# Nanobody mutations against Acinetobacter thioredoxin

The target is thioredoxin from Acinetobacter: MNTVTEYNENNFQDFEHHSGLAVIRFYAHWCTPCVQSKPTFIRLAQQSSNNIKFGQVNIDQSPILTQRYQIYGLPSILFFDHGQIVKRMTGLLTLQQYIQTLEQLELRSEVDSNLNDHQA

Starting nanobody, numbered sequentially along the chain: EVQLVESGGGVVQPGGSLRLSCAASGFTLGDNAMYWYRQAAGIERELIASIDTLGITYYVDSVKGRFTISRDNSENTMYLQMNSLRAEDTGLYYCAKLKVERTPRVVRILPGGRVWGQGTLVTVSS

The predicted pose of the binder on its target:
């Protein structure tokens, strides 16, 4: 039951505190490719594991977040793992591109948890 | 050409009110997200308020409840109503819009970032 949560400066810590994979899109209502890509992002969330958190941020309502993450293109899709950005994608993308990215990040996370010798 | 002209600044006592205007030409103001910034002496410009194309507004905490952003699309003009003014509100006030390049796949925010007006000075002094 994955939904896309609207985040802003008042509630973003809930996104940042997620201890697994999380995906967030930055958008604006006046951004045509953002409007066009929203159904694809919702479908991605609906078919993804419940352990993955999905959100979106309106850049006009969250200028501090927009500056913090250096959003220069819309839509921007940021992939987080344990609160850290691990991948960034910009512009209109296909569902398959999103799925492949998440699958690679899930595999990377599983491999990293199984390797105890790489800790500093 | 695209231009923004701020007006309405002046000298006011603490607790007073001013209404700033931002007149736009060369584009339709209501089709763009619009922003108010202020700049105190020795400090970089800071965003204080915005209004998007749906009329949804944002305010930084220091002005929330005291300032109100609005627009009149028939006059292609944005406003900032400033109430309960404080000495800390003294500064040069700018309106702005984003500079963007639109393509079917992406909207890019261009280098330089914003179109600015010339600014209007607000002085709050006792």
């Amino acid at each position: 039951m994955n939904t896309v949560t609207e985040y802003n400066e008042n509630n973003f810590q809930d996104f940042e505190h997620h201890s697994g994979l999380a995906v967030i899109r930055f958008y604006a209502h006046w951004c045509t490719p953002c409007v066009q890509s929203k159904p694809t992002f919702i479908r991605l969330a609906q078919q993804s594991s419940n352990n993955i958190k999905f959100g979106q941020v309106n850049i006009d309502q969250s200028p501090i977040l927009t500056q913090r993450y250096q959003i220069y293109g819309l839509p921007s899709i940021l992939f987080f793992d344990h609160g850290q950005i691990v991948k960034r994608m910009t512009g209109l993308l296909t569902l398959q591109q999103y799925i492949q990215t998440l699958e690679q990040l899930e595999l990377r996370s599983e491999v990293d948890s199984n390797l105890n010798d790489h800790q500093a | 050409e695209v231009q923004l002209v701020e007006s309405g600044g002046g000298v006011v006592q603490p607790g007073g009110s001013l209404r700033l205007s931002c007149a736009a030409s060369g584009f339709t103001l209501g089709d763009n997200a619009m922003y108010w910034y202020r700049q105190a002496a020795g400090i970089e410009r800071e965003l204080i308020a915005s209004i998007d194309t749906l009329g949804i507004t944002y305010y930084v905490d220091s002005v929330k409840g005291r300032f109100t952003i609005s627009r009149d699309n028939s006059e292609n003009t944005m406003y900032l109503q400033m109430n309960s003014l404080r000495a800390e509100d003294t500064g040069l006030y700018y309106c702005a819009k984003l500079k963007v390049e639109r393509t079917p796949r992406v909207v890019r925010i261009l280098p330089g970032g914003r179109v600015w007006g010339q600014g209007t000075l607000v002085t709050v002094s006792s």

All structures and binding outcomes here come from computation, with nothing measured experimentally.

Mutant 1. Tyr58Leu/Pro104Val/Arg105Glu alters the binder's CDR2 and CDR3. Tyr58 rests against target Gln61 and Pro63, Pro104 grazes target Pro33, Gln36 and Leu92, and Arg105 hydrogen-bonds to the target backbone at Thr90 and Leu92. Predicted affinity falls sharply, so the starting design remains the parent sequence. Leu58 no longer reaches Pro63, and Glu105 keeps the Leu92 bond but loses the one to Thr90. Either loss could contribute, but the mutations are not separated.

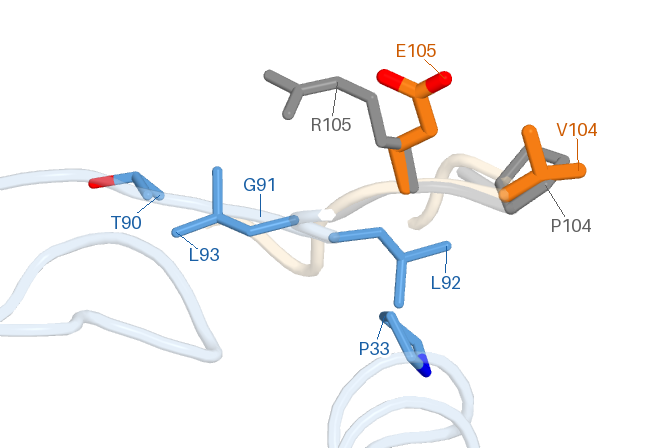
Arg105Glu and Pro104Val are shown near target Pro33, Thr90 and Leu92, with old side chains in gray, new ones in orange and target residues in blue. Each close-up shows one of several predicted models, with close polar atoms joined by dashes; the discussion ignores those that don't recur across predictions.

Mutant 2. Thr53Pro/Thr103Ser/Arg105Asn replaces the same arginine, along with Thr53, which brushes target His29 and Trp30, and Thr103, which brushes target Pro33. The mutant ranks higher and becomes the parent sequence. Pro53 now lies against Trp30, while Ser103 stays marginal. Asn105 retains only the backbone bond to target Leu92, and binder Tyr58 loses target Pro63. A proline ring against the tryptophan is a plausible source of the gain, though this mutant alone cannot establish that.

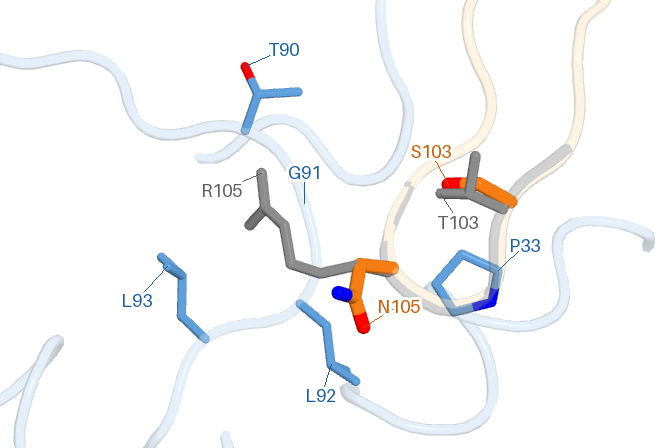
Arg105Asn and Thr103Ser appear beside target Pro33, Thr90 and Leu92.

Mutant 3. Tyr35Phe/Val100Leu changes a CDR1 tyrosine that hydrogen-bonds to target Asp60 and a CDR3 valine that contacts target Trp30. The pair is expected to hurt and is dropped. Both new residues still touch their partners, but phenylalanine has no hydroxyl to offer the carboxylate. The missing bond is a likely cause, although the larger leucine may share the blame.

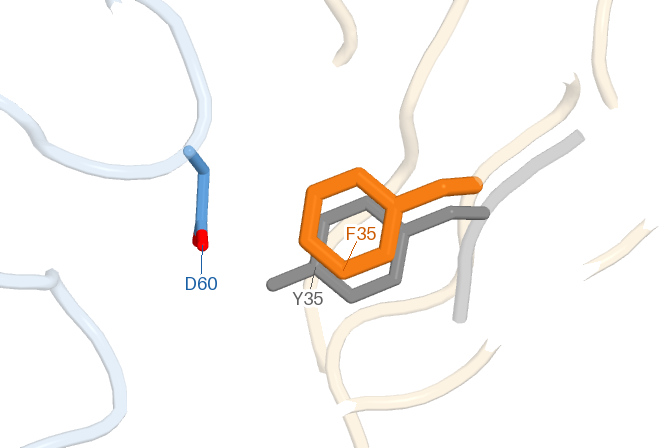
Tyr35Phe is shown with target Asp60.

Mutant 4. Val106Thr puts a hydroxyl on a side chain that lies over target Gly73 and Gly91. Predicted affinity is essentially unchanged, and the parent sequence keeps valine. Threonine contacts target Thr90 instead, and its similar size and branching may make this an even trade.

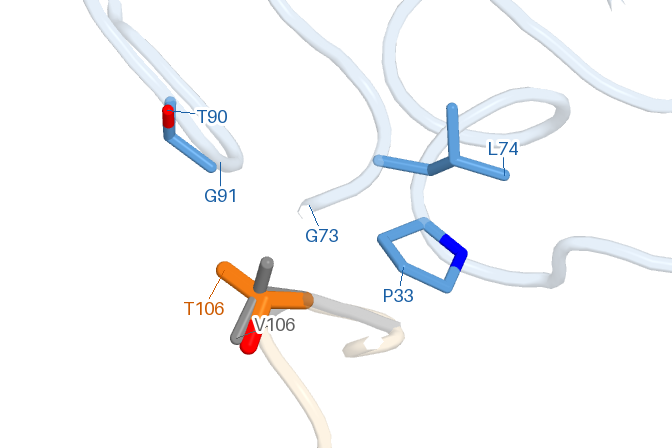
Val106Thr sits among target Gly73, Thr90 and Gly91.

Mutant 5. Pro53Thr restores the original residue where proline meets target Trp30. The reversion is computed to be unfavorable, so proline stays. Threonine also contacts Trp30 here, which suggests that proline's advantage lies in its shape or its stiffening of CDR2. This supports a role for Pro53 in the gain of mutant 2.

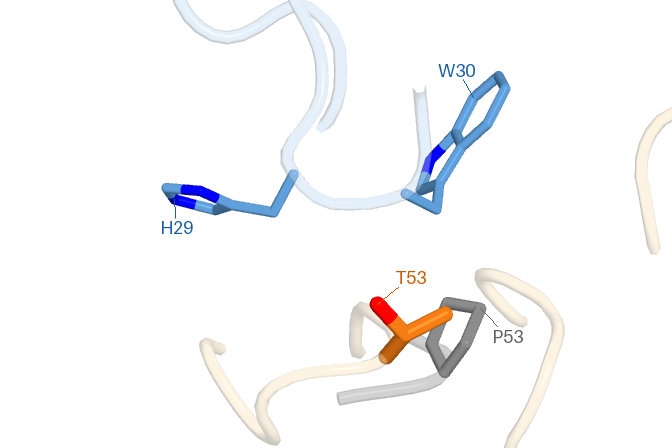
Pro53Thr is drawn next to target His29 and Trp30.

Mutant 6. Gly55Asp/Thr57Ile changes two CDR2 residues that have no consistent contact with the target. Predicted affinity rises, and both mutations join the parent sequence. Neither new residue engages the target either, but nearby binder Asp52 gains a contact with target Trp30. The effect may be indirect, through the shape of the loop, and cannot be assigned to either mutation alone.

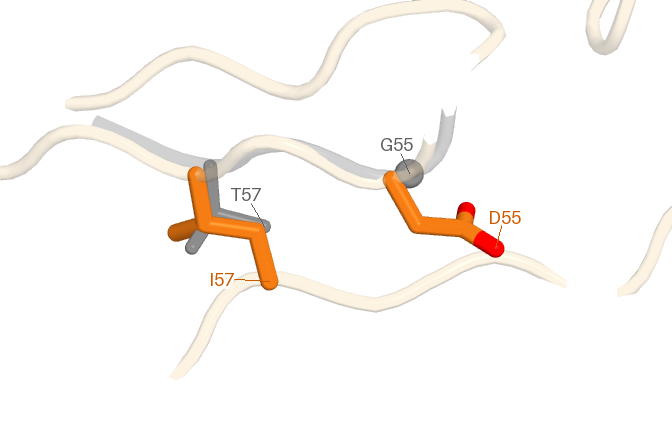
Thr57Ile and Gly55Asp are shown with no target residue near enough to draw.

Mutant 7. Arg114Tyr replaces a CDR3 arginine at the fringe of target Pro63. This mutant is expected to be a stronger binder and is carried forward as the parent sequence. The tyrosine makes only the same glancing contact, so the contacts do not explain the improvement.

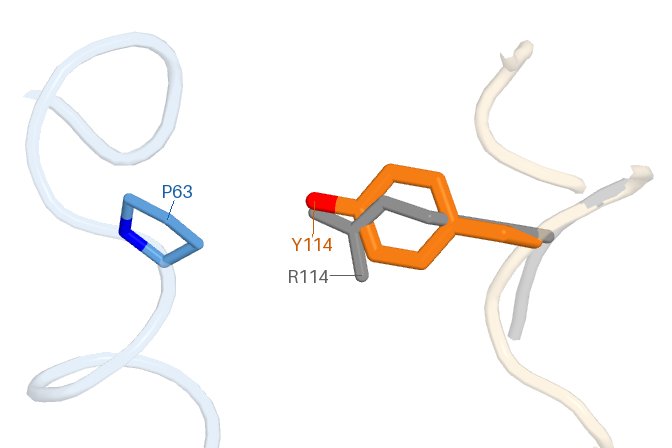
Arg114Tyr appears with target Pro63.

Mutant 8. Tyr58Ser/Asn105Tyr/Ile109Phe spans the interface. In the parent sequence, Tyr58 touches target Gln61, Asn105 pairs its backbone with target Leu92, and Ile109 both leans on target Tyr72 and bonds to its backbone. The mutant ranks far lower and is discarded. The backbone bonds persist, Ser58 still meets Gln61, Tyr105 lies against Leu92, and Phe109 additionally reaches target Ile59, Ile71 and Leu74. However, binder Leu47 loses Gln61 and binder Val106 loses target Gly73. The larger rings may disturb the fit, or the ring at 58 may be missed. Extra contacts evidently do not guarantee a better prediction.

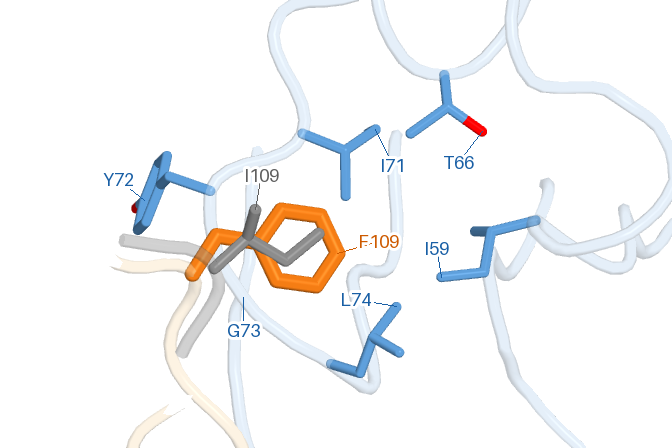
Ile109Phe is shown among target Ile59, Ile71, Tyr72 and Leu74.

Mutant 9. Asn105Phe changes a residue whose only contact is its backbone bond to target Leu92. The mutation is computed to be about neutral and is not adopted. Phenylalanine keeps the bond and adds nonpolar contact with Leu92, apparently for little net benefit.

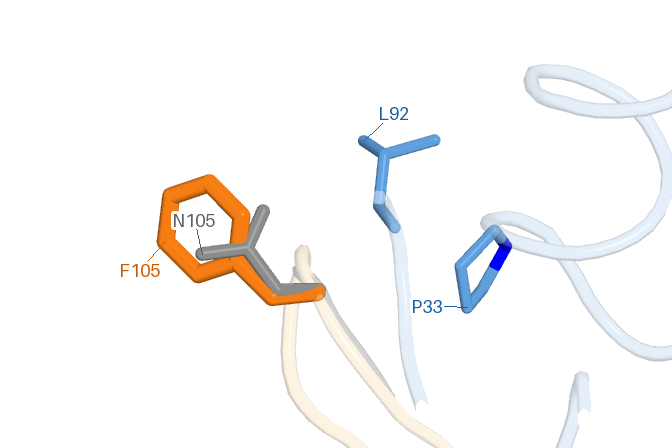
Asn105Phe is drawn with target Pro33 and Leu92.

Mutant 10. Asn105Arg returns the starting residue to the position paired with target Leu92. It ranks about level with the parent sequence, which retains asparagine. Arginine keeps the backbone pairing and also bonds to the Leu92 backbone through its side chain. With Asn, Phe and Arg faring alike, the main chain probably matters most here, and Arg105Asn is unlikely to explain mutant 2.

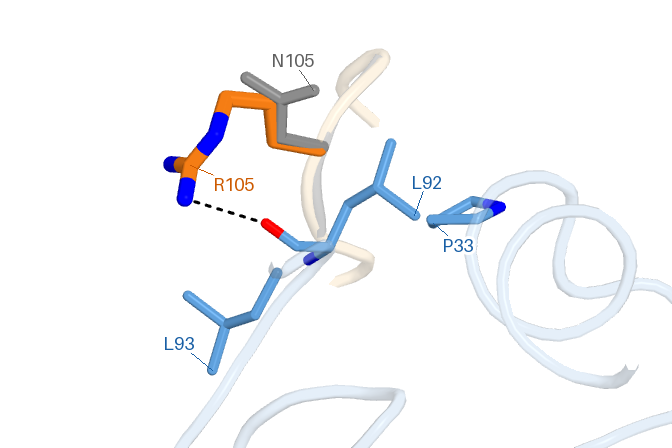
Asn105Arg appears near target Pro33, Leu92 and Leu93.

Mutant 11. Ala33Ile/Tyr35Phe alters CDR1, where Ala33 sits against target Trp30 and Tyr35 bonds to target Asp60. Predicted affinity falls steeply, and the parent sequence stands. Ile33 still contacts Trp30, while Phe35 leaves Asp60 for Trp30 and binder Leu47 loses target Gln61 and Pro63. Added bulk at 33 and the lost hydrogen bond may together shift how the binder sits.

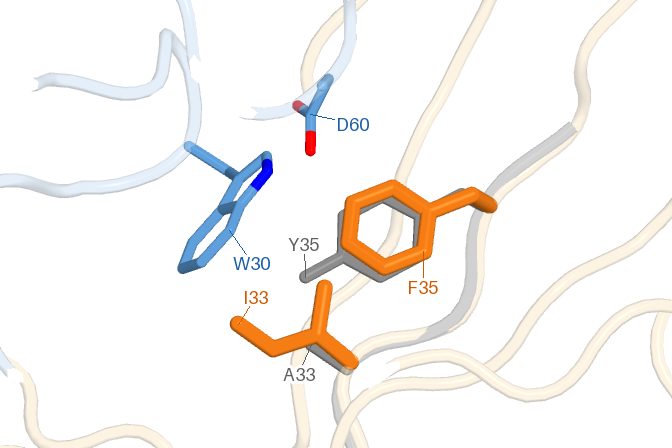
Tyr35Phe and Ala33Ile are shown with target Trp30 and Asp60, the old binder overlaid on the new pose.

Mutant 12. Pro53Thr/Leu54Val/Arg102Ser replaces the proline on target Trp30, the leucine on target His29 and an arginine that by now only skims Trp30. The result is expected to be a much weaker binder and is set aside. Thr53 and Val54 keep their partners, but Ser102 has no lasting contact, binder Asp52 loses Trp30, and binder Leu47 loses target Gln61. Pro53Thr, unfavorable alone in mutant 5, probably accounts for part of the drop.

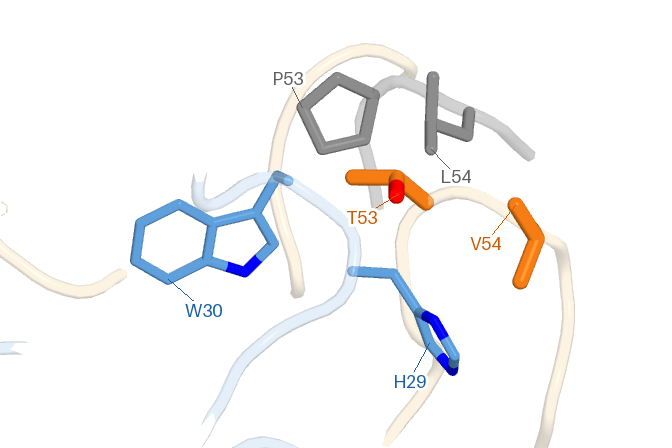
Pro53Thr and Leu54Val lie beside target His29 and Trp30.

Mutant 13. Ala33Val/Leu54Phe enlarges the residues touching target Trp30 and His29, respectively. The combination is computed to be strongly unfavorable and is not kept. Val33 stays on Trp30, Phe54 moves from His29 to Trp30, and binder Pro53 loses its contact there. Crowding around the tryptophan would fit both this result and mutant 11, though neither isolates position 33.

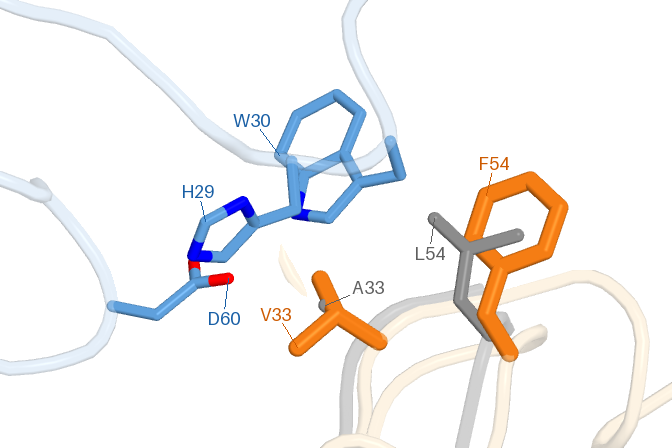
Ala33Val and Leu54Phe are drawn with target His29, Trp30 and Asp60.

Mutant 14. Leu54Ile/Val106Glu changes the leucine against target His29 and the valine over target Gly73 and Gly91. The mutant ranks lower, leaving the parent sequence in place. Ile54 hardly reaches His29, and Glu106 keeps Gly73 but exchanges Gly91 for target Thr90. The cost could come from the altered branching at 54 or from placing a charge on a closely packed surface.

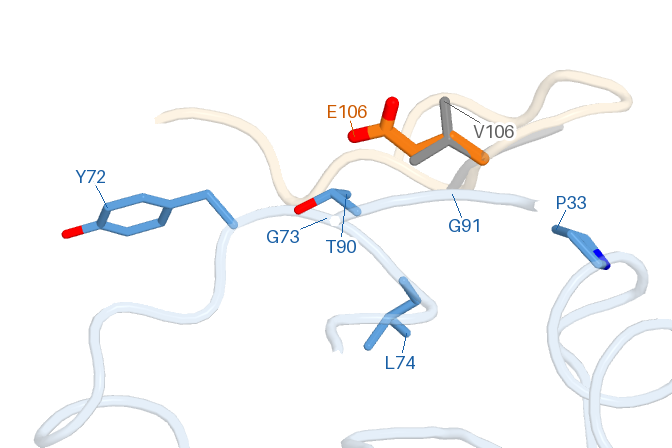
Val106Glu is shown near target Gly73, Thr90 and Gly91.

Mutant 15. Tyr114Pro replaces the tyrosine that lightly touches target Pro63. It is expected to hurt greatly, so tyrosine is retained. Pro114 has no regular target contact. Binder Ile109 gains target Leu74, but binder Leu47 and Leu54 lose target Gln61 and His29, respectively. Such scattered changes suggest that proline distorts the base of CDR3 and alters the wider fit.

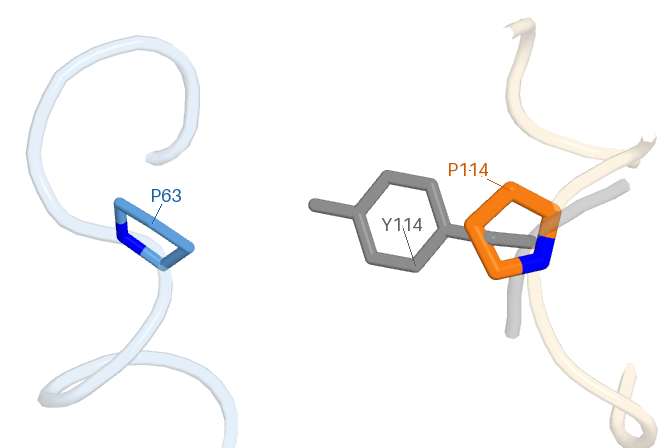
Tyr114Pro appears alongside target Pro63.

Mutant 16. Pro53Arg puts a long, charged side chain in place of the ring resting on target Trp30. Predicted affinity falls by a wide margin, and the mutation is rejected. Arg53 makes no sustained contact with the target. It gives up both proline's rigidity and the Trp30 contact, which may be why it costs more than threonine does in mutant 5.

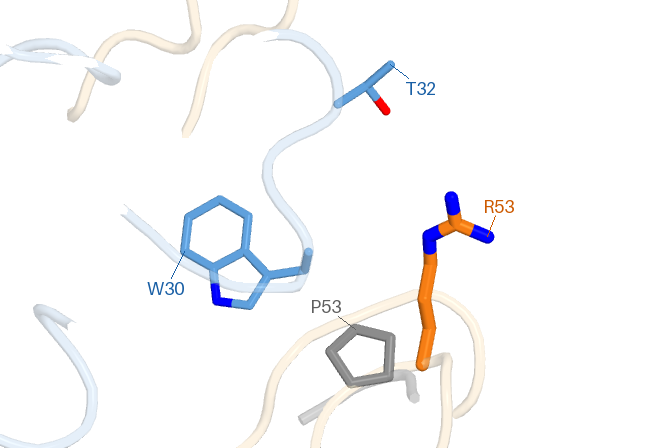
Pro53Arg is drawn with target Trp30 and Thr32.

The best design is mutant 7, which carries Thr53Pro/Gly55Asp/Thr57Ile/Thr103Ser/Arg105Asn/Arg114Tyr. It ranks far higher than the starting nanobody, and its interface is predicted with confidence.

Final sequence: EVQLVESGGGVVQPGGSLRLSCAASGFTLGDNAMYWYRQAAGIERELIASIDPLDIIYYVDSVKGRFTISRDNSENTMYLQMNSLRAEDTGLYYCAKLKVERSPNVVRILPGGYVWGQGTLVTVSS

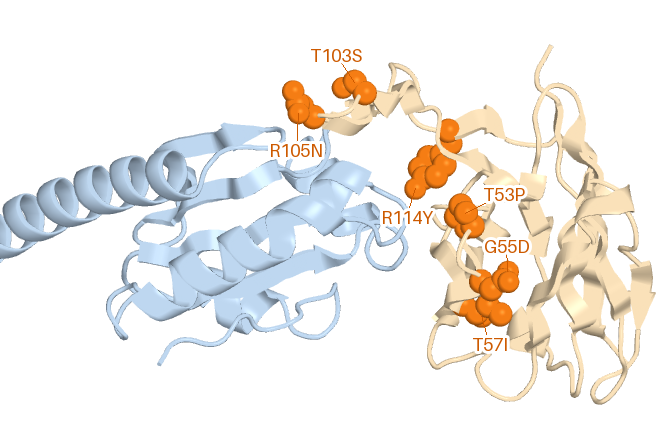
The final complex has the target in pale blue and the binder in pale orange, with side chains that differ from the start as orange spheres.

The predictions favor a binder that surrounds target Trp30 with compact, nonpolar side chains: Ala33, Pro53, Leu98, Val100 and Val107. Proline at 53 has the most direct support, since both single replacements rank lower. Beside this cluster, the favored design places Leu54 on target His29, the Tyr35 hydroxyl on target Asp60, and Tyr37, Leu47 and Tyr58 over the patch formed by target Gln61 and Pro63.

In CDR3, binder residues 105, 107 and 109 form backbone hydrogen bonds with target Leu92, Leu74 and Tyr72, respectively. Position 105 accepts Asn, Phe or Arg, and 106 suits a small branched residue, Val or Thr. The predictions also favor Tyr114 and the Asp55/Ile57 pair, despite little or no direct contact.

The models argue most directly against replacing Pro53 or putting proline at 114. Enlarging Ala33 or Ile109, removing the Tyr35 hydroxyl, replacing Leu54 or Tyr58, and placing glutamate at 105 or 106 all accompany lower predicted affinity, but only in combined mutants, so their individual costs remain uncertain.